The binder covers a surface of a PadR family transcriptional regulator that has two neighboring parts. One is mostly helical and presents a tryptophan and a tyrosine beside accessible backbone groups. The other is built from strands and carries a second tryptophan among positively charged and polar side chains.

Target sequence: MSGCATPLDNRQERPVPFWRTPRGGQVTKSRTDLLQGTLDLLVLKTLSTGARHGWGISQRIHQMSKDVLQVNQGSLYPALHRLEQQGWIRARWGKSENNRQAKYYELTPRGRRQLDEEIENWVRLSTAVAGIVEV

The starting design, an 87-residue minibinder: MSEEEVAARDERNYQRLIKAGIKLARANGVNPNLVSSIIDFLVDGYIEKSEDKIVKHLKEFGISKSVAKKFIKLFGSFYPKIKYGKQ

Modelled complex:
């Protein structure tokens, strides 16, 4: 994609293939974002070890991926809303360690079952894709 | 006030903010379906003290800097005690 460092919003950005992270190489338009289903899986996974607020979820994904995955806030919060609508997470009000109101998210029992299914599906998909790409 | 009573008050305040946010979105050509996501980010985002960084993140929702500042102002009017400074 020659000259494609420019994003559609008229800023100068380099393209990234749709299967690469934003900082792992080239940037393609909206396809540099995590696929919706992949982001949902990662969010559910981060909540498997306890309730977190949105910044905590984002920080955990960066940490677990050793900063390879970049979480856009404009993608994260719609994902939280979607997962809540599905009944897979719930939110509650609480105080952060800074004595401020925060909205914490946690897995529901349905969310834990969904996480297990999504992990199995991801392993199957990623194995199949790897087998094709690396031939 | 009990933790349950505080939580109920916070939820009512949040729902009022959502309604006001929908009006703001419509007045500024923003998809109203984004309002809950924007507000949820702002609820968490006050942990980040820099308005410039908050504006940067709000632009990730596809809204302009000027509209982002309007959402920040609206949020502050509904959550003046979120800083929990001394009264």
């Amino acid at each position: 994609m020659s000259g494609c460092a420019t994003p559609l919003d008229n800023r100068q950005e380099r393209p990234v293939p749709f299967w690469r992270t934003p900082r792992g190489g080239q940037v393609t338009k909206s396809r540099t974002d995590l696929l919706q289903g992949t982001l949902d899986l990662l969010v559910l996974k981060t909540l498997s070890t306890g309730a977190r607020h949105g910044w905590g979820i984002s920080q955990r994904i960066h940490q677990m991926s050793k900063d390879v995955l970049q979480v856009n806030q404009g993608s994260l919060y719609p994902a939280l809303h979607r997962l809540e609508q599905q009944g897979w997470i719930r939110a509650r009000w609480g105080k952060s360690e800074n004595n401020r109101q925060a909205k914490y998210y946690e897995l529901t029992p349905r969310g834990r079952r969904q996480l297990d299914e999504e992990i199995e599906n991801w392993v199957r998909l990623s194995t199949a894709v790897a087998g094709i790409v690396e031939v | 006030m009990s933790e349950e009573e505080v939580a109920a008050r916070d939820e009512r305040n949040y729902q009022r903010l959502i309604k006001a946010g929908i009006k703001l979105a419509r007045a500024n050509g923003v998809n109203p379906n984004l309002v809950s996501s924007i507000i949820d980010f702002l609820v968490d985002g006050y942990i980040e003290k820099s308005e410039d960084k908050i504006v940067k993140h709000l632009k990730e929702f596809g809204i302009s800097k000027s509209v982002a500042k309007k959402f920040i102002k609206l949020f502050g009017s509904f959550y003046p005690k979120i800083k929990y400074g001394k009264q």

All structures and binding effects described here are model predictions, not experimental results.

At the start, binder helix 1 lies against target strand residues Trp93, Gln101 and Lys103. Helix 2 spans both parts of the site, including target Trp55 and Tyr77, while helix 3 meets target Asn72, Gln73 and Gly74. Each candidate adds mutations to the best binder so far, called the baseline, and is compared with it.

## Candidate 1

Tyr46Ile, Glu60Thr and Phe61Lys together probably leave the binder holding the target far less tightly. In the baseline, binder Tyr46 rests on target Arg100, Glu60 hydrogen-bonds to the backbone of target Gln73, and Phe61 covers target Gln73, Gly74 and Tyr77. The candidate cannot be placed reliably on the target, so any explanation is tentative, but a charged lysine seems a poor substitute for that ring.

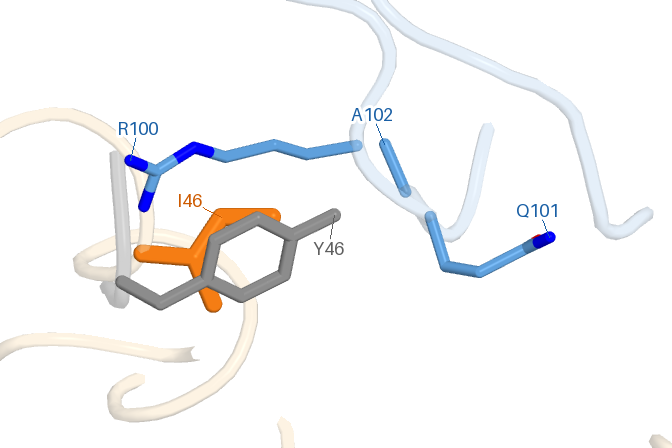
Tyr46Ile overlaid on the baseline pose, with the old side chain gray, the new one orange, and target Arg100, Gln101 and Ala102 blue. Dashes in these pictures mark polar contacts in a single prediction; only those that persist from model to model count as bonds in the text.

## Candidate 2

Ser37Leu with Phe61Tyr is predicted to strongly disfavor binding. Both original residues touch target Tyr77, and the serine also meets target Pro78. Leucine adds bulk and tyrosine adds a hydroxyl, either of which might fit badly here. With no dependable model of the new complex, their effects cannot be separated.

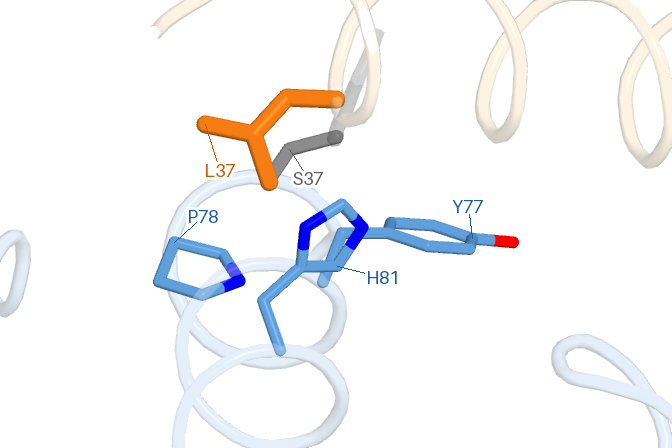
Ser37Leu beside target Tyr77, Pro78 and His81.

## Candidate 3

Computationally, the binder carrying Ala7Gly, Asp44Asn and Phe61Leu binds far worse than the baseline. Binder Ala7 only grazes target Trp93, whereas Asp44 hydrogen-bonds to target Tyr77 and the Gly54 backbone. Again no clear binding position emerges. Losing the aspartate's charge, losing the aromatic ring and loosening helix 1 with glycine could all contribute.

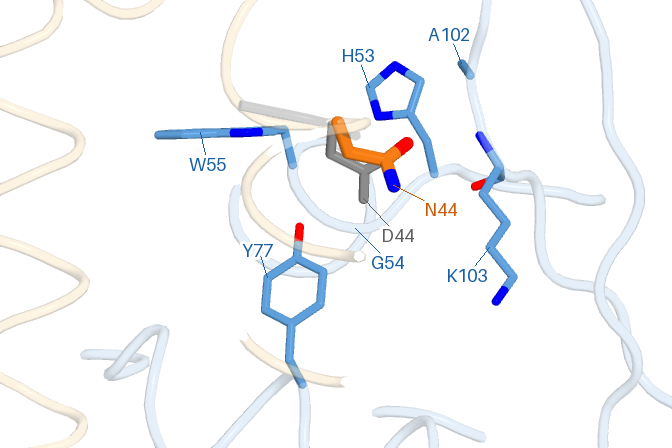
Asp44Asn overlaid on the baseline pose, among target His53, Gly54, Trp55 and Tyr77.

## Candidate 4

Ile47Asp and Lys49Leu probably make the binder hold the target more tightly. On helix 2, isoleucine hardly reaches the target, but aspartate forms a salt bridge with target Arg100. In the following loop, leucine lies against target Trp55, where lysine had no lasting contact. Binder Lys83 also gains hydrogen bonds to the target Gln101 backbone.

Charge pairing and nonpolar cover for the tryptophan plausibly outweigh the packing lost at binder Asp10, Tyr46 and Glu48. Both mutations enter the baseline.

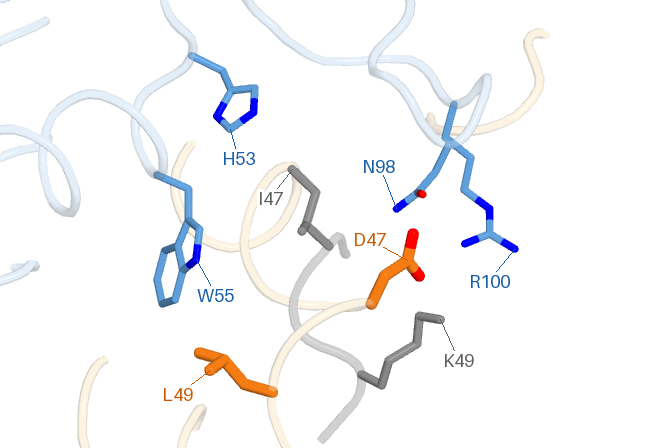
Ile47Asp and Lys49Leu with target His53, Trp55, Asn98 and Arg100.

## Candidate 5

Gly29Asn with Phe61Gln is expected to work heavily against binding. Binder position 29, in a loop, makes no stable contact before or after. Binder Phe61 spans target Gln73, Gly74, Tyr77 and Pro78, while glutamine keeps only Gly74, and binder Tyr84 lets go of target Arg100. The missing flat, nonpolar ring is the likelier cause, although the loop mutation is not tested alone.

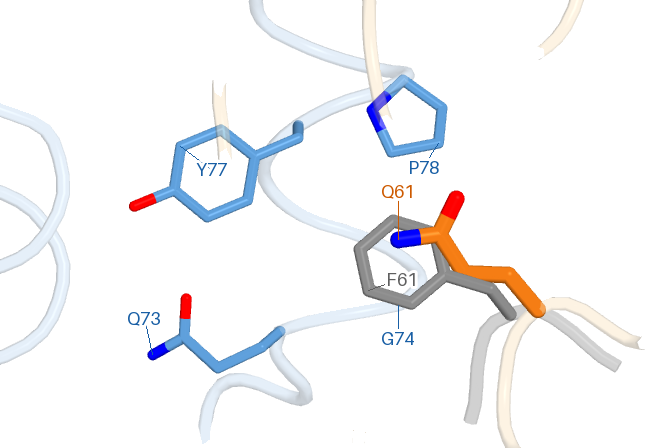
Phe61Gln facing target Gln73, Gly74, Tyr77 and Pro78.

## Candidate 6

In the model, the binder with Asp40Glu, Asp44His and Phe61Ile binds much less well than the baseline. It also sits differently. Binder residue 40 trades its salt bridge to target Lys103 for the target Gly54 and Trp55 backbone, previously held by binder Asp44. The new histidine meets target His53 and Trp55, and the isoleucine touches only target Gln73. The shift suggests that this stretch of backbone attracts a carboxylate.

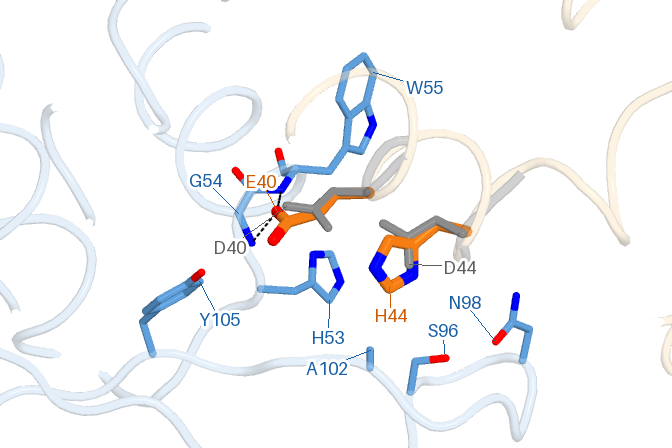
Asp44His and Asp40Glu near target His53, Gly54 and Trp55, with the old binder overlaid on the new pose.

## Candidate 7

Asp10Thr, Leu49Met and Lys59Met probably tighten binding. On helix 1, aspartate offers just a hydrogen bond to target Gln101, while threonine, with its methyl group, fits against both target Trp93 and Gln101. Binder Val6 now reaches that glutamine too. Binder residue 49 stays on target Trp55, and residue 59 stays out of contact. Closer packing of helix 1 may explain the gain, and all three mutations are carried forward.

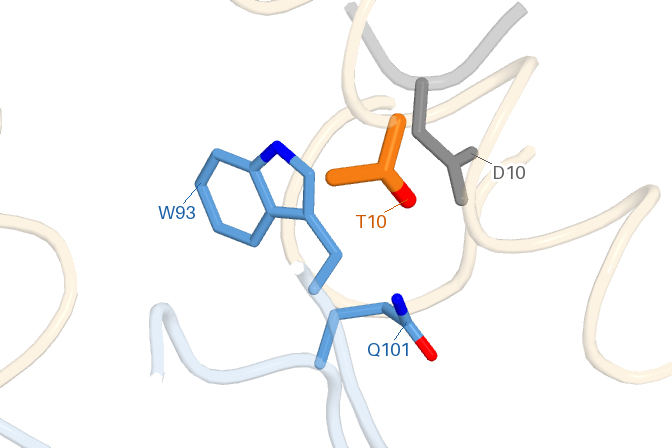
Asp10Thr next to target Trp93 and Gln101.

## Candidate 8

Val6Asn with Tyr79Asp is predicted to disfavor binding. Asparagine largely gives up the valine's contact with target Gln101. On helix 4, tyrosine brushes target Arg100, but aspartate finds no steady partner despite its complementary charge. Reduced packing at the interface edge may be responsible, and the baseline stands.

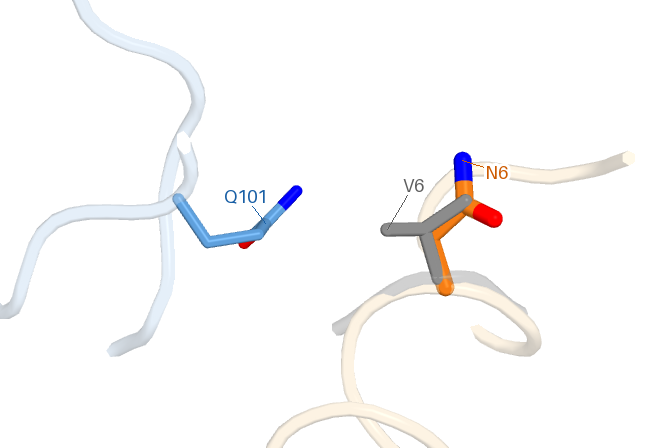
Val6Asn beside target Gln101.

## Candidate 9

Computationally, the binder carrying Gly62Trp and Lys83Leu binds comparably to the baseline. Binder loop position 62 engages nothing on the target, even as tryptophan. Leucine at 83 loses the lysine's side-chain hydrogen bond, but still leans on target Arg100 and keeps the backbone-to-backbone bond with target Gln101. Those retained contacts apparently suffice. Neither mutation is kept.

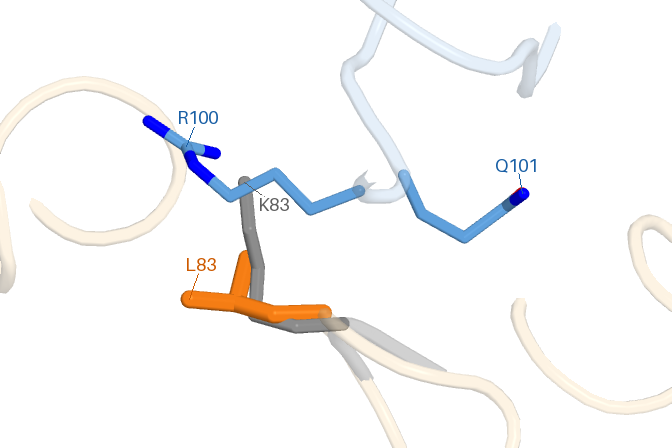
Lys83Leu with target Arg100 and Gln101, the old binder overlaid on the new pose.

## Candidate 10

Thr10Tyr, Asp44Met and Ile82His probably weaken binding greatly. The tyrosine keeps the threonine's partners. Methionine lies against target His53, Trp55 and Ala102, but cannot reproduce the aspartate's hydrogen bonds to target Gly54, Trp55 and Tyr77. On helix 4, residue 82 leaves target Trp93 and Lys83 loses its backbone pairing with target Gln101. Either region could account for the drop.

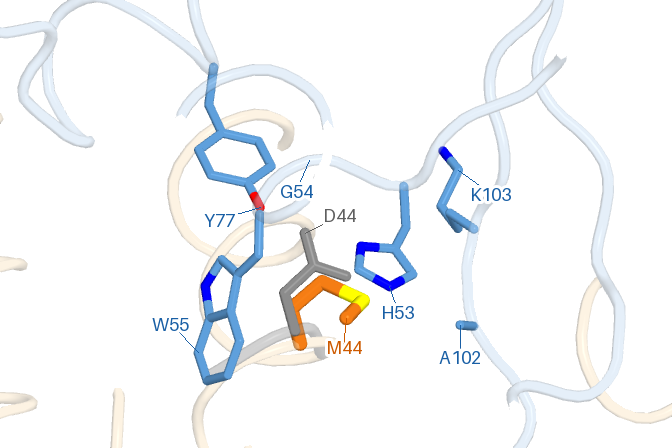
Asp44Met among target His53, Gly54, Trp55, Tyr77 and Ala102.

## Candidate 11

Asp47Val, Glu60His and Ile82Val are predicted to disfavor binding sharply. Valine at 47 touches target Arg100 but cannot form the salt bridge. Histidine stays on target Asn72 without the glutamate's bonds to the target Gln73 and Gly74 backbone. The shorter residue 82 no longer reaches target Trp93, and neighboring binder Lys83 loses its contacts. These losses may well add up.

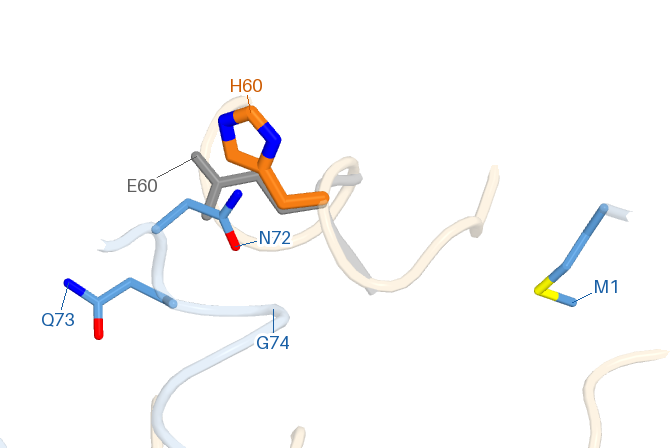
Glu60His near target Asn72, Gln73 and Gly74.

## Candidate 12

With Met49Leu and Pro80Gly, computed binding is about level with the baseline. Leucine and methionine both rest on target Trp55, suggesting that either nonpolar side chain serves. Binder position 80 has no persistent target contact in either form. The baseline is unchanged.

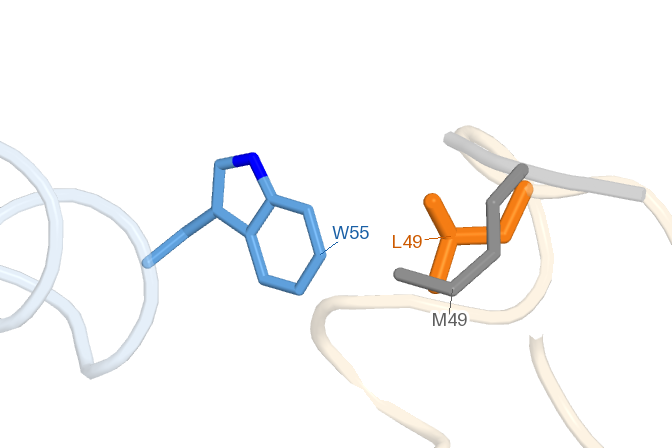
Met49Leu against target Trp55.

## Candidate 13

Ala7Thr, Phe41Gln and Asp47Gln probably leave the binder far more loosely bound. Threonine gains contact with target Trp93. However, binder residue 41 loses target Gln73, retaining only Tyr77, and neutral Gln47 lies along target Arg100 without a salt bridge. A new backbone hydrogen bond to target Asn98 seems too little to offset the combined loss of a ring and a charge.

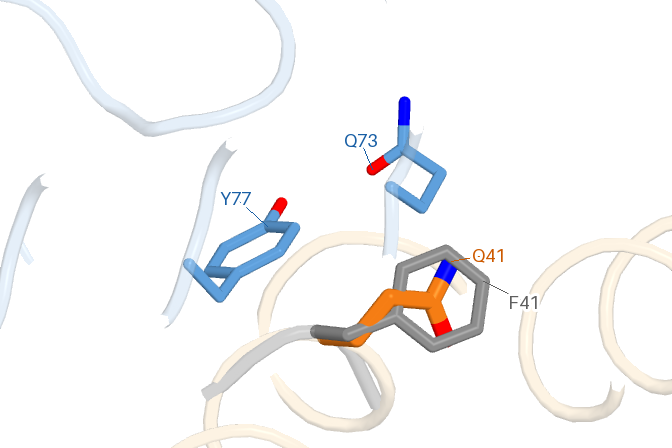
Phe41Gln with target Gln73 and Tyr77.

## Candidate 14

Ser37Tyr and Ile82Tyr have a roughly neutral influence on predicted binding. Binder Tyr37 keeps the serine's contacts with target Tyr77 and Pro78 and extends to His81, while residue 82 moves from target Trp93 to Arg100. Neither is carried forward. Position 37 can evidently take a large residue, so bulk there is unlikely by itself to explain candidate 2.

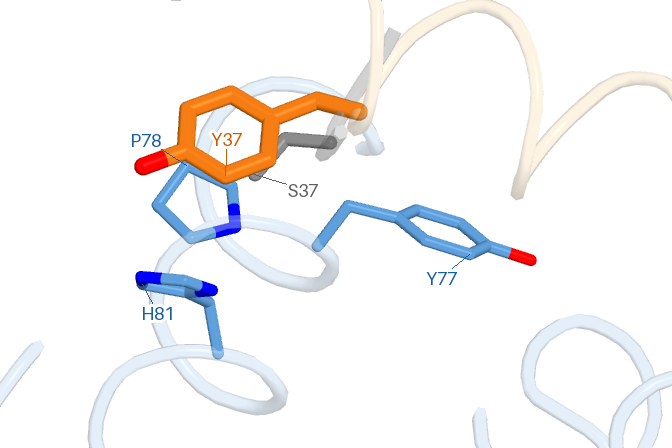
Ser37Tyr beside target Tyr77, Pro78 and His81.

## Candidate 15

In the model, the binder with Gly62Gln and Lys83Thr binds about as well as the baseline, which stays in place. Binder position 62 again has no partner. Threonine, like leucine earlier, preserves the contact with target Arg100 and the backbone pairing with target Gln101. This supports the idea that position 83 does not depend on lysine's charge.

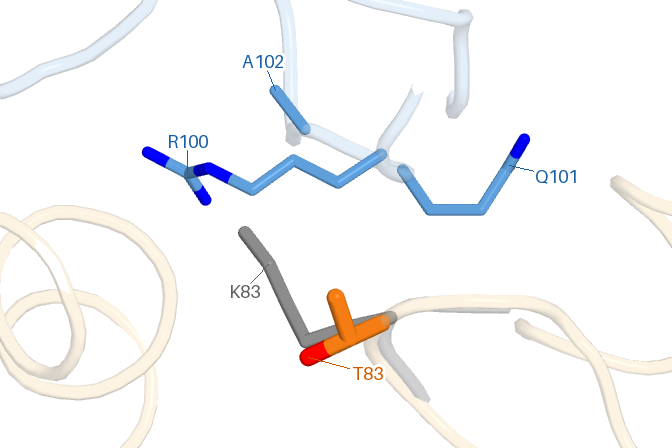
Lys83Thr near target Arg100, Gln101 and Ala102.

## Candidate 16

Ala7Arg, Glu48Met and Glu60Asp probably leave binding about as tight as before. Arginine settles on target Trp93, and binder residue 48 remains marginal. The shorter Asp60 keeps target Asn72 but loses the bonds to the target Gln73 and Gly74 backbone. Those bonds may be dispensable, or the arginine may compensate. None of the three is kept.

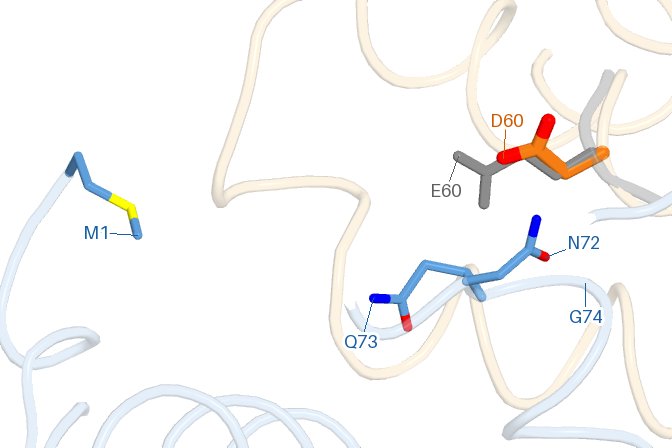
Glu60Asp with target Asn72, Gln73 and Gly74.

## Candidate 17

Ala7Lys, Asp44Pro and Met49Val are expected to impair binding severely. No trustworthy arrangement of the complex emerges, so the new contacts are unknown. Proline cannot supply the aspartate's hydrogen bonds and may distort binder helix 2, while valine may be too short to reach target Trp55 as methionine does.

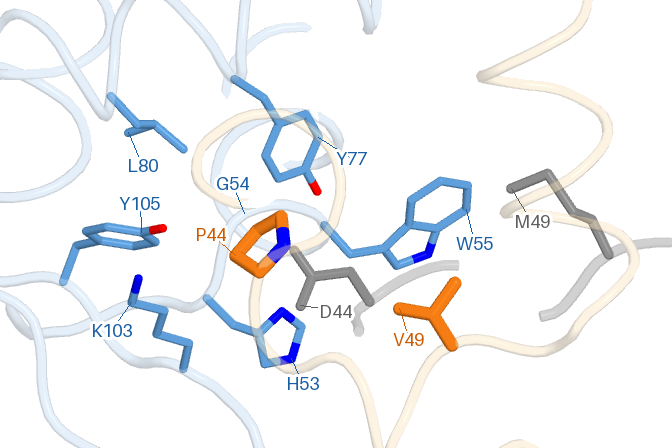
Asp44Pro and Met49Val overlaid on the baseline pose, near target Gly54, Trp55 and Tyr77.

## Candidate 18

Computationally, the binder carrying Asp40Pro and His57Phe binds less well than the baseline. Proline still touches target Tyr77, but gives up the salt bridge to target Lys103 and a hydrogen bond to target Tyr105. Binder residue 57 contacts target Gln73 either way. The lost polar interactions, perhaps with strain in helix 2, are the more plausible cause.

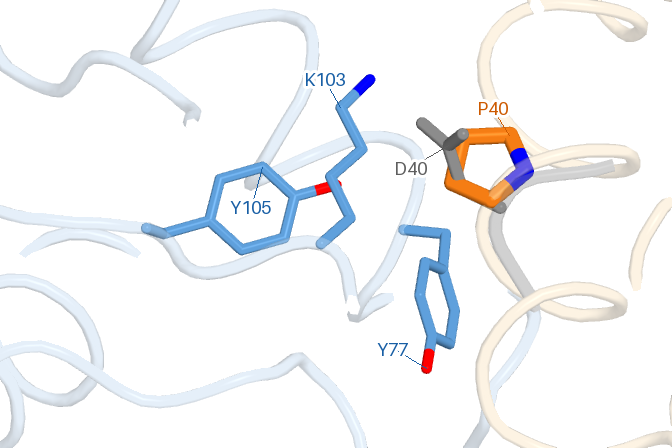
Asp40Pro with target Tyr77, Lys103 and Tyr105.

## Candidate 19

Val6Leu, Gly45Val and Met49Leu probably give the binder a tighter hold on the target. The leucines maintain the existing contacts with target Gln101 and Trp55, respectively. Valine adds a nonpolar side chain against Trp55 where glycine had none, and binder Phe41 also meets that ring. Since Met49Leu appears neutral in candidate 12, fuller cover from Val45 is an attractive explanation, though a new hydrogen bond from binder Thr10 to target Gln101 may help too. All three mutations are kept.

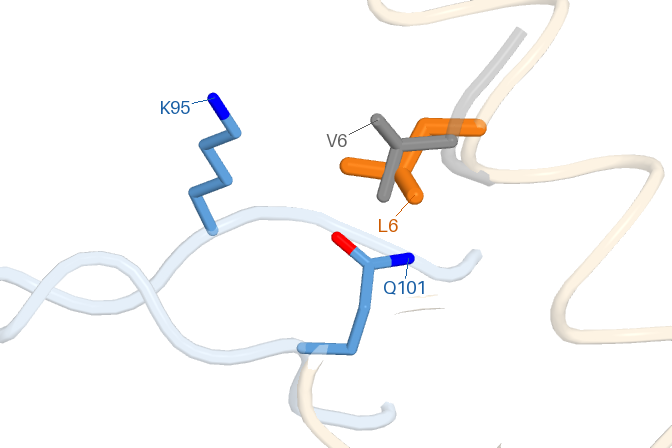
Val6Leu beside target Lys95 and Gln101.

## The design and its target

Candidate 19 is the best design overall, with a confidently modelled interface and far better predicted binding than the start. It differs from the start by Val6Leu, Asp10Thr, Gly45Val, Ile47Asp, Lys49Leu and Lys59Met.

Final sequence: MSEEELAARTERNYQRLIKAGIKLARANGVNPNLVSSIIDFLVDVYDELSEDKIVKHLMEFGISKSVAKKFIKLFGSFYPKIKYGKQ

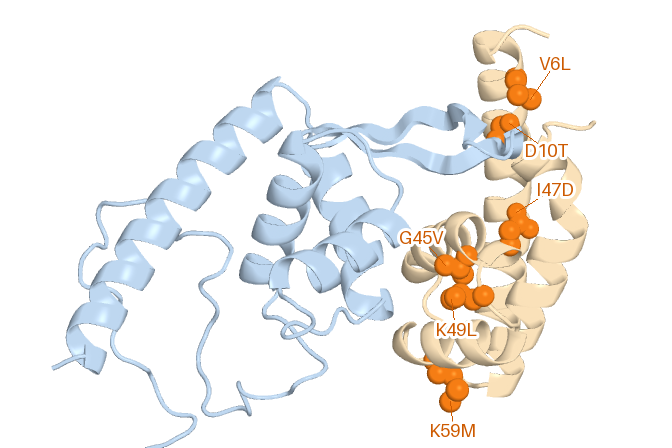
The final complex, with the target pale blue, the binder pale orange, and side chains that differ from the start as orange spheres.

The predictions most consistently favor keeping binder Asp44 and Phe61. The aspartate hydrogen-bonds to target Tyr77 and the Gly54 and Trp55 backbone, and the phenyl ring covers target Gln73, Gly74 and Tyr77. Every candidate that replaces either fares far worse, even with a similar residue, although each carries other mutations. Nearby, the predictions favor an aromatic residue at binder position 41 and aspartates at 40 and 47, facing target Lys103 and Arg100.

Around this center, the favored binder side chains provide packing: valine at 45 and leucine or methionine at 49 on target Trp55, leucine at 6 and threonine at 10 on target Gln101, and isoleucine at 82 on target Trp93. Binder positions 62 and 83 appear tolerant, with 83 keeping its backbone pairing across the substitutions tried. The predictions argue against proline in helix 2, polar replacements for the interface phenylalanines, and trading the aspartates' salt bridges and hydrogen bonds for packing alone.